The target was a response regulatory domain-containing protein from Pseudomonadaceae: MSQNNFLSEEELEALREITETPVRRPVILLVDDDEDVLAEMRELIETAEIDCLTASSAAEALRRITRDESSIDLLVTDLNMEGEGSGLDLVRELNLIGTFLPIIVLSGQAATRDVIEAMRLNVLDFMLKPVEPAYFLRVLSRSL

The starting binder was a nanobody (VHH) of 112 residues: EVQLVESGGGLVQAGGSLRLSCVASGIIFNDFGMAWYRQPPGNERDWVATIARSRTWYADSVKGRFTVSRDNAKNTLYLQMNSLEPEDTATYYCWDVKRDIWGQGTLVTVSS

Co-folded model of the target and the binder:
């Protein structure tokens, strides 16, 4: 039973104001040029009570980040994307503009030149594809 | 406090079946991921299966033979193991991924 029946109306109003501030779920921006990978990984991410935004290119991802940086908590990007820039280009650009957005990089190959360069750019972590689902969820949990 | 307790391990002949259980206490399961791992004697823990919401994932070595499921009303995670082989011999652990909590393990020994 609660023992807090003696709070003033002013104190109750202050508590109501604080509790009415929404606790938002973490938001991940997931970047991969393969729509099937996006859909599958988004489903996995969302099972963890994490909101997932997607982008299918580095250019789209950069536009979303520059527009909405304060609403994104973590970037997870494939390193090797075709078309409108690579994931490495995305990581380089984000470092140049000085964002504090944590970055996890995915790659299908471990010791490539691009993976080594990405790790020098202060990315939070690197993971090989295909990702182990439980380990991926754990890495996300730690990073948020 | 969350505690995970595995059970259902034992000695079984190759080709046989076992069902492992992992009972959670101290909380109610949510839809966050739960997983089974196994540690063969003298080796590192290997991932076996993961369940999150209604989706499941399996290691290639067990796909088609093992089925992970859960009963949220009973706070219990299951691993149905069929067509067991001697290489399935291991201590099996359940893992609450979000809380990073492991059970104590249950030993499965598959004899030829």
């Amino acid at each position: 039973m609660s023992q807090n029946n003696f709070l003033s109306e002013e104190e109750l109003e202050a508590l109501r104001e604080i509790t009415e501030t929404p606790v938002r779920r973490p938001v991940i921006l997931l970047v991969d040029d393969d729509e099937d990978v996006l859909a599958e990984m988004r489903e996995l991410i969302e099972t963890a009570e994490i909101d997932c935004l997607t982008a299918s290119s580095a250019a789209e991802a950069l536009r979303r980040i520059t527009r909405d940086e304060s609403s994104i908590d973590l970037l997870v990007t494939d390193l090797n994307m075709e078309g409108e820039g690579s994931g490495l280009d995305l990581v380089r650009e984000l470092n140049l503009i000085g964002t504090f957005l944590p970055i996890i990089v995915l790659s299908g190959q471990a010791a490539t030149r691009d993976v080594i360069e990405a790790m020098r750019l202060n990315v939070l972590d690197f993971m090989l594809k295909p990702v182990e689902p439980a380990y991926f969820l754990r890495v996300l949990s730690r990073s948020l | 406090e969350v505690q995970l307790v595995e059970s259902g391990g034992g000695l079984v002949q190759a080709g046989g079946s076992l069902r492992l259980s992992c009972v959670a206490s101290g909380i109610i399961f949510n839809d966050f991921g739960m997983a089974w791992y196994r540690q063969p004697p003298g080796n590192e823990r290997d991932w076996v299966a993961t369940i999150a919401r209604s989706r499941t994932w399996y290691a290639d070595s067990v796909k088609g033979r093992f089925t992970v499921s859960r009963d949220n009303a009973k706070n219990t995670l299951y691993l149905q193991m069929n067509s067991l082989e001697p290489e399935d011999t291991a201590t099996y652990y359940c893992w609450d991924v979000k809380r990073d909590i492991w059970g104590q393990g249950t030993l499965v020994t598959v004899s030829s």

The site lay mostly on the target's helices. One stretch supplied Glu40, Glu43, Leu44, Thr47 and Ala48, and another supplied Pro133, Ala134, Tyr135, Leu137, Arg138 and Ser141, with Glu132 in the adjoining loop. Residues are numbered sequentially along each chain, not by an antibody scheme. All structures and outcomes here came from computational prediction, not from measurement. Each trial altered the best design so far, called the template, beginning with a nanobody that could not be placed reliably on the target.

Trial 1 made the swap R53K in the binder's CDR2 loop, and predicted binding was improved. The nanobody now took up a definite position, with its Lys53 resting against target Thr47. Lysine keeps arginine's positive charge but ends in a smaller group, which may have been easier to accommodate beside the helix, although there was no reliable earlier structure for comparison. This design became the template.

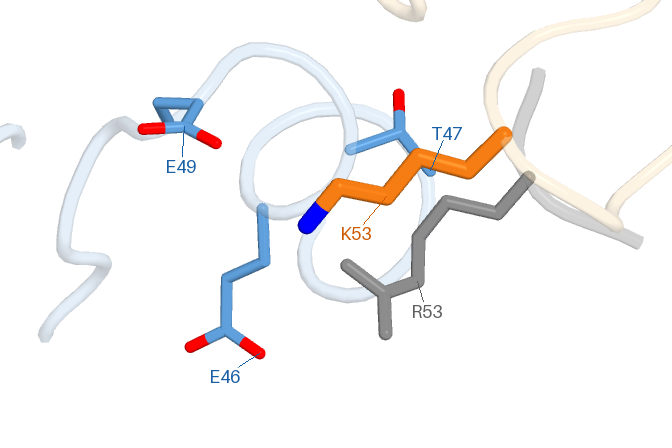
R53K is shown near target Glu46, Thr47 and Glu49, with the old side chain in gray, the new one in orange and target residues in blue. Dashes in these pictures mark polar contacts in a single prediction; some don't hold up in repeat predictions, and the text doesn't count them.

Trial 2 combined T50W and A52P in CDR2 with V97Y in CDR3, and predicted affinity fell sharply. In the template, binder Thr50 lay against target Ala134, Ala52 grazed target Thr47 and Leu137, and Val97 met target Ala134, Leu137 and Arg138. The variant had no dependable placement. Two large aromatic rings may have crowded the interface, or proline may have distorted the loop, but the effects could not be separated. None of the swaps was kept.

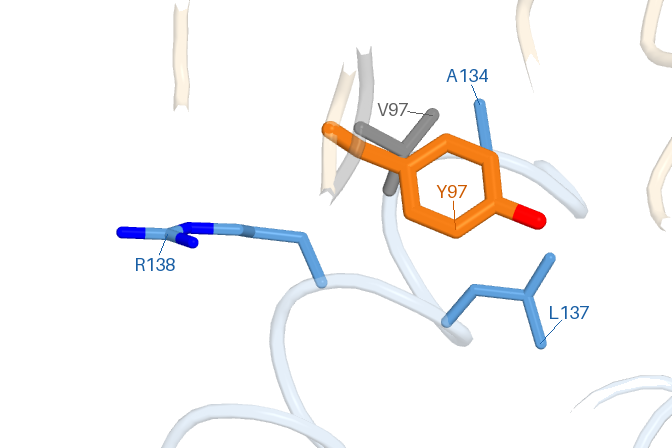
V97Y is laid onto the earlier design's pose, beside target Ala134, Leu137 and Arg138.

In trial 3, I28T in CDR1 and R55K in CDR2 were together predicted to boost binding. Neither side chain at binder position 28 made lasting contact with the target. Binder Lys55 kept the packing and salt bridge that arginine had made with target Glu43, while giving up contact with target Thr47. Nearby, binder Lys53 gained a salt bridge to target Glu49. The two lysines may have suited this acidic stretch, though neither swap could be credited alone. Both were carried forward.

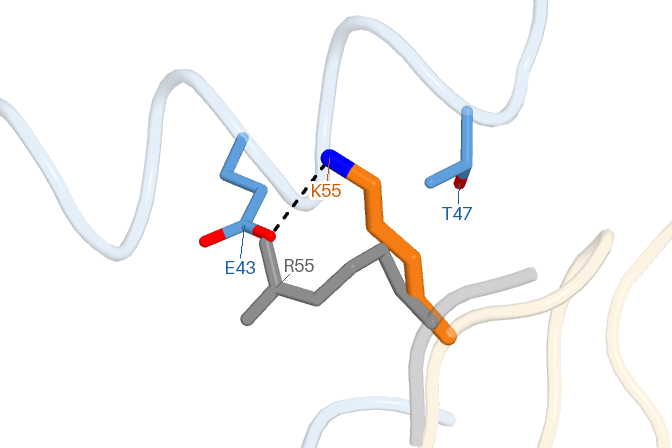
R55K is shown with target Glu43 and Thr47.

Trial 4 tested A52G in CDR2, which was computed to be strongly unfavorable. Binder Ala52 had been nestled against target Thr47, and with glycine there the complex could no longer be modelled with confidence. Removing the methyl group probably cost a close contact and also made the loop backbone more flexible. The template kept its alanine.

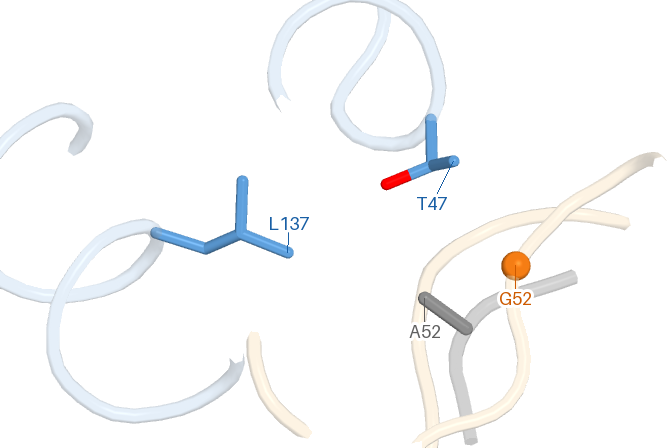
A52G is shown with target Thr47 and Leu137.

With K53G, one residue along in trial 5, predicted binding was reduced. Binder Lys53 had leaned on target Thr47 and paired with target Glu49, whereas glycine only brushed the threonine and could form no salt bridge. Binder Ala52 also lost its packing against that threonine, suggesting that the lysine helped seat this part of CDR2. The swap was dropped.

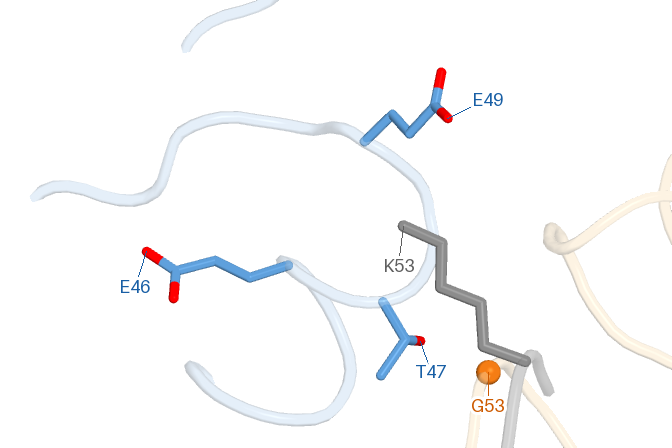
K53G appears beside target Glu46, Thr47 and Glu49.

Trial 6 brought together N30S in CDR1 with V97A and K98L in CDR3, and predicted affinity rose. Binder position 30 had no persistent target contact before or after. Where Val97 had touched target Ala134, Leu137 and Arg138, the smaller Ala97 packed only against Ala134 and made a backbone hydrogen bond to Arg138. Binder Leu98 preserved the backbone hydrogen bond that lysine had made to the same arginine.

Elsewhere, binder Phe32 gained contact with target Arg138, while target Glu132 picked up packing from binder Tyr37 and a hydrogen bond from binder Thr50. The salt bridge between binder Lys53 and target Glu49 disappeared. Less bulk at position 97 may have let the nanobody settle closer to the helix, but the trial did not isolate that swap. All three entered the template.

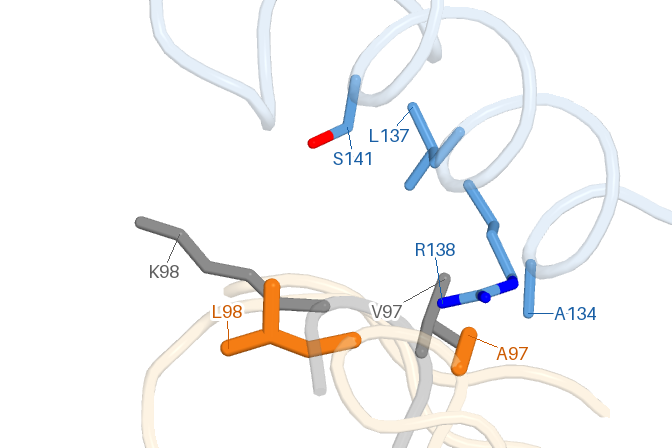
V97A and K98L are shown with target Ala134, Leu137, Arg138 and Ser141.

Trial 7, T50F in CDR2, was predicted to diminish binding greatly. Binder Thr50 had fitted against target Pro133 and Ala134 while hydrogen bonding to target Glu132, and the variant found no convincing position on the target. Phenylalanine has no hydroxyl to offer the glutamate, and its ring was probably too large for the space. Threonine stayed.

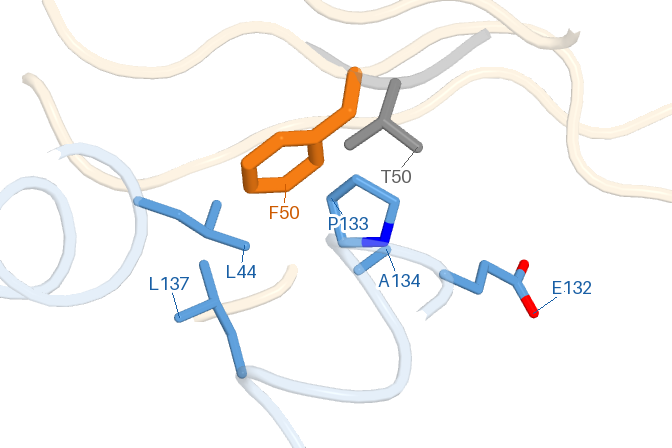
T50F is shown among target Leu44, Glu132, Pro133, Ala134 and Leu137.

Trial 8 paired T50H in CDR2 with W95E in CDR3, and predicted binding was much reduced. The template had used Thr50 to engage target Glu132, Pro133 and Ala134, and Trp95 to cover target Ala134, Tyr135 and Arg138. With both replaced, the binding arrangement became uncertain. Histidine added bulk at one position while glutamate removed a broad ring at the other, and either could have been responsible. The template was left as it was.

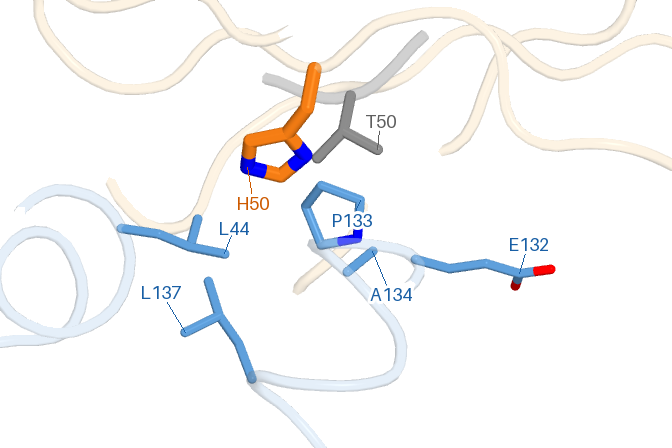
T50H appears with target Leu44, Glu132, Pro133, Ala134 and Leu137.

After F32Q in CDR1, the swap of trial 9, predicted affinity fell steeply. The ring of binder Phe32 had lain across target Leu137, Arg138 and Ser141, and no trustworthy complex emerged without it. A flexible, polar glutamine was presumably a poor substitute for a flat hydrophobic surface against the leucine and the arginine's carbon chain. Phenylalanine was retained.

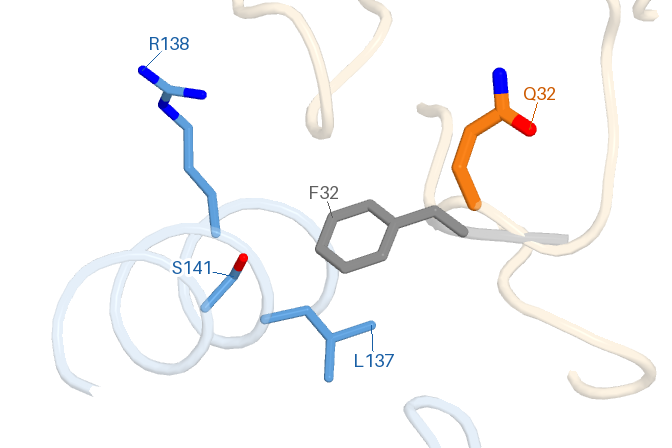
F32Q is laid onto the earlier design's pose, next to target Leu137, Arg138 and Ser141.

Trial 10 joined F29L in CDR1 to two reversions, K55R and A97V, and the set was computed to be highly unfavorable. Binder position 29 had no stable target contact in either form. Binder Arg55 kept the salt bridge to target Glu43 and added packing against it, and Val97 again reached target Leu137 and Arg138 while keeping the backbone hydrogen bond. Binder Lys53 also regained its salt bridge to target Glu49.

Against these gains, binder Phe32 lost contact with target Arg138, Thr50 lost its hydrogen bond to target Glu132, and Ala52 came away from target Thr47. This partly mirrored trial 6 and fitted the idea that valine shifted the nanobody's seating, though the other swaps may have contributed. All three were discarded.

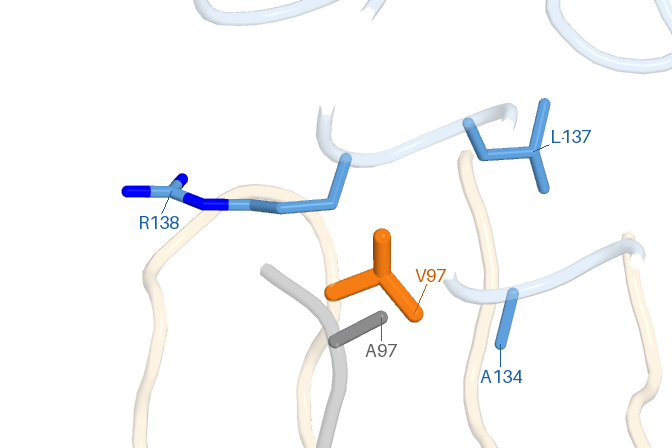
A97V is shown with target Ala134, Leu137 and Arg138.

Trial 11 made the single reversion K53R, and predicted binding was sharply reduced. Binder Lys53 had simply rested on target Thr47. Arginine kept that contact, hydrogen bonded to the threonine's backbone, and reached target Glu49 with both packing and a salt bridge. However, target Glu132 lost its packing with binder Tyr37 and its hydrogen bond with binder Thr50. One reading is that arginine gained its local contacts at the expense of the fit elsewhere, which is why a swap has to be judged across the whole interface. Lysine remained.

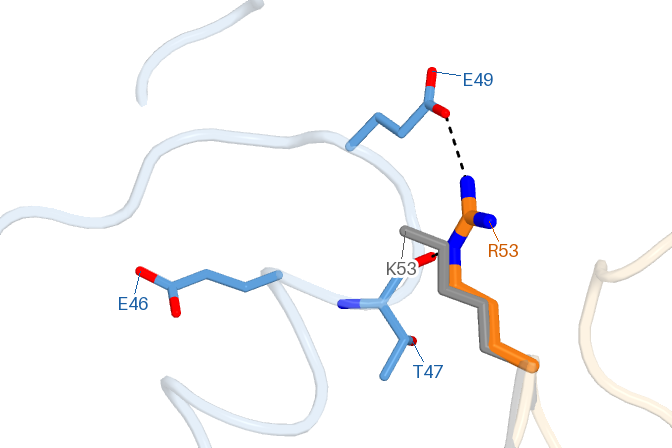
K53R appears beside target Glu46, Thr47 and Glu49.

In trial 12, T50H on its own was predicted to diminish binding severely. Binder Thr50 had supplied a hydrogen bond to target Glu132 and close packing on target Pro133 and Ala134, whereas histidine left the nanobody without a reliable placement. This swap was therefore enough to cause the kind of loss seen in trial 8. Because histidine can form hydrogen bonds yet fared like phenylalanine, size and shape seemed the likely constraint. It was not adopted.

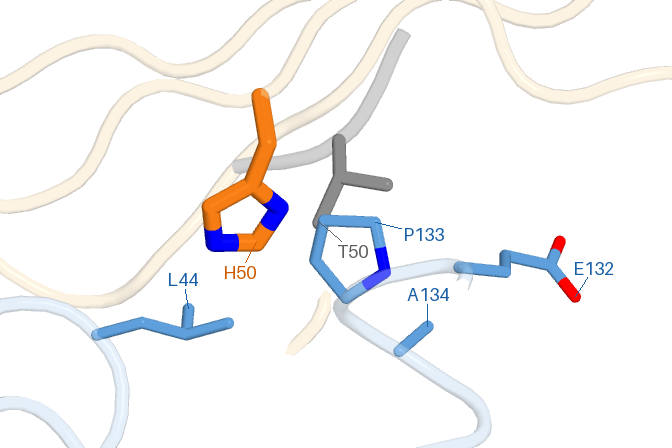
T50H is shown with target Leu44, Glu132, Pro133 and Ala134.

Trial 13 introduced K55T in CDR2, and predicted affinity fell a long way. Binder Lys55 had formed a salt bridge with target Glu43, and the threonine variant had no well-defined bound position. Both lysine and arginine had reached that glutamate, so a short, neutral side chain probably lacked the necessary length or charge. The template kept lysine.

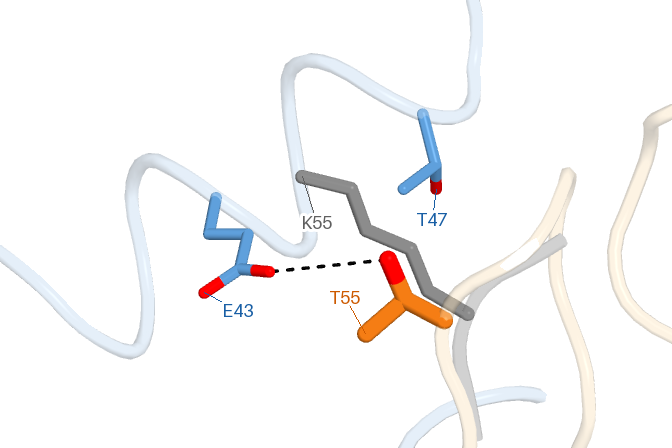
K55T is shown with target Glu43 and Thr47.

Trial 14 made the neighboring swap S54D, which was computed to be favorable. Neither serine nor aspartate at this CDR2 position touched the target consistently, so the contacts did not explain the result. An aspartate between binder Lys53 and Lys55 might have influenced the loop's shape, but that was only conjecture. The swap joined the template.

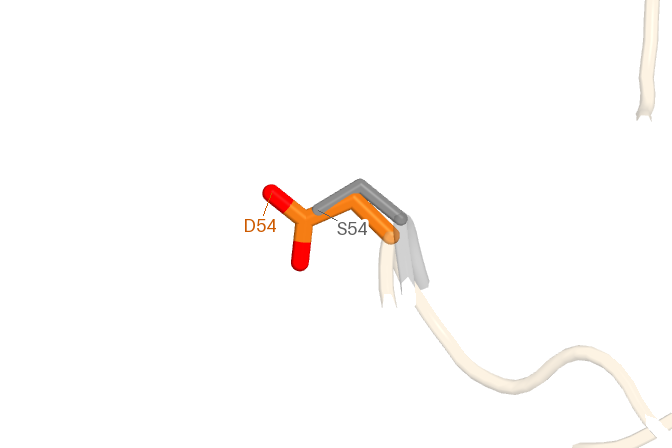
S54D is shown with no target residue close enough to be drawn.

Trial 15 tested W95D in CDR3, and predicted binding was greatly reduced. Binder Trp95 had spread its indole ring over target Ala134, Tyr135 and Arg138, and with aspartate the nanobody could not be positioned with any certainty. An acid might seem a natural partner for the arginine, but it apparently could not replace that broad packing surface. Tryptophan stayed.

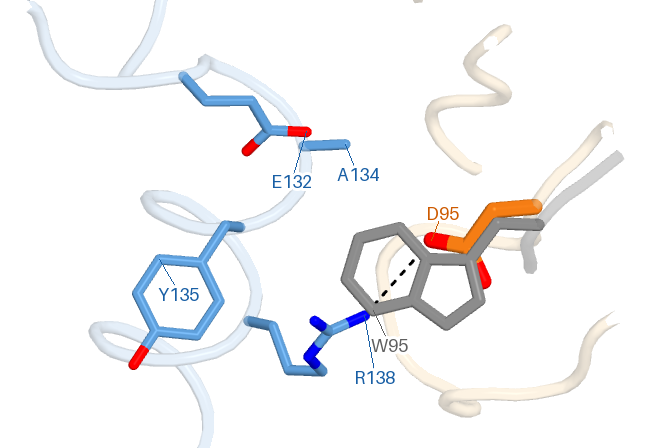
W95D appears with target Glu132, Ala134, Tyr135 and Arg138.

The best design overall was the template from trial 14, carrying I28T, N30S, R53K, S54D, R55K, V97A and K98L. Its predicted binding was greatly improved over the start, and its interface was modelled with confidence.

Its sequence was: EVQLVESGGGLVQAGGSLRLSCVASGITFSDFGMAWYRQPPGNERDWVATIAKDKTWYADSVKGRFTVSRDNAKNTLYLQMNSLEPEDTATYYCWDALRDIWGQGTLVTVSS

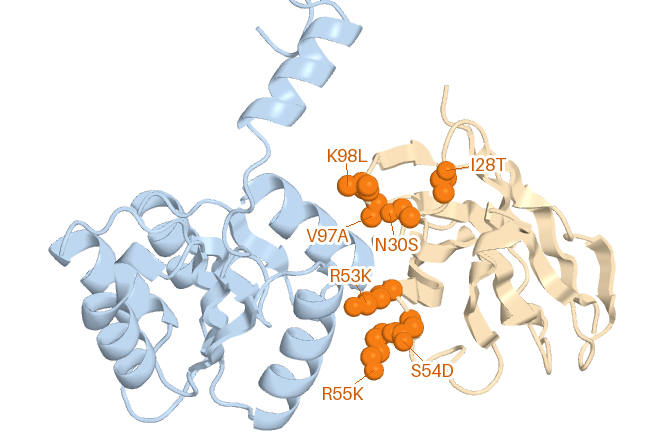
The whole final complex is shown with the target in pale blue, the binder in pale orange and the side chains that differ from the start as orange spheres.

On this target, the predictions favored aromatic cover for the helix running through target Ala134 to Ser141, supplied by binder Phe32 and Trp95. Target Arg138 was also held by backbone hydrogen bonds from binder Ala97 and Leu98 and a salt bridge from binder Asp100. Target Glu132 received hydrogen bonds from binder Thr50 and the framework residues Tyr37 and Trp47, while binder Trp57 spanned target Leu44 and Pro133. Binder Tyr37, Trp47, Trp57 and Asp100 were never swapped, so their importance rested on modelled contacts alone.

Among the remaining binder positions, the predictions favored a small hydroxyl-bearing side chain at 50, alanine at 52 and, less certainly, alanine at 97. They preferred lysine at 53 and 55, both of which lay against target Thr47 in the final model, without their earlier salt bridges. The choices to avoid were rings at 50, glycine at 52 or 53, arginine at 53, a short neutral residue at 55, and polar or acidic replacements for the aromatic rings at 32 and 95.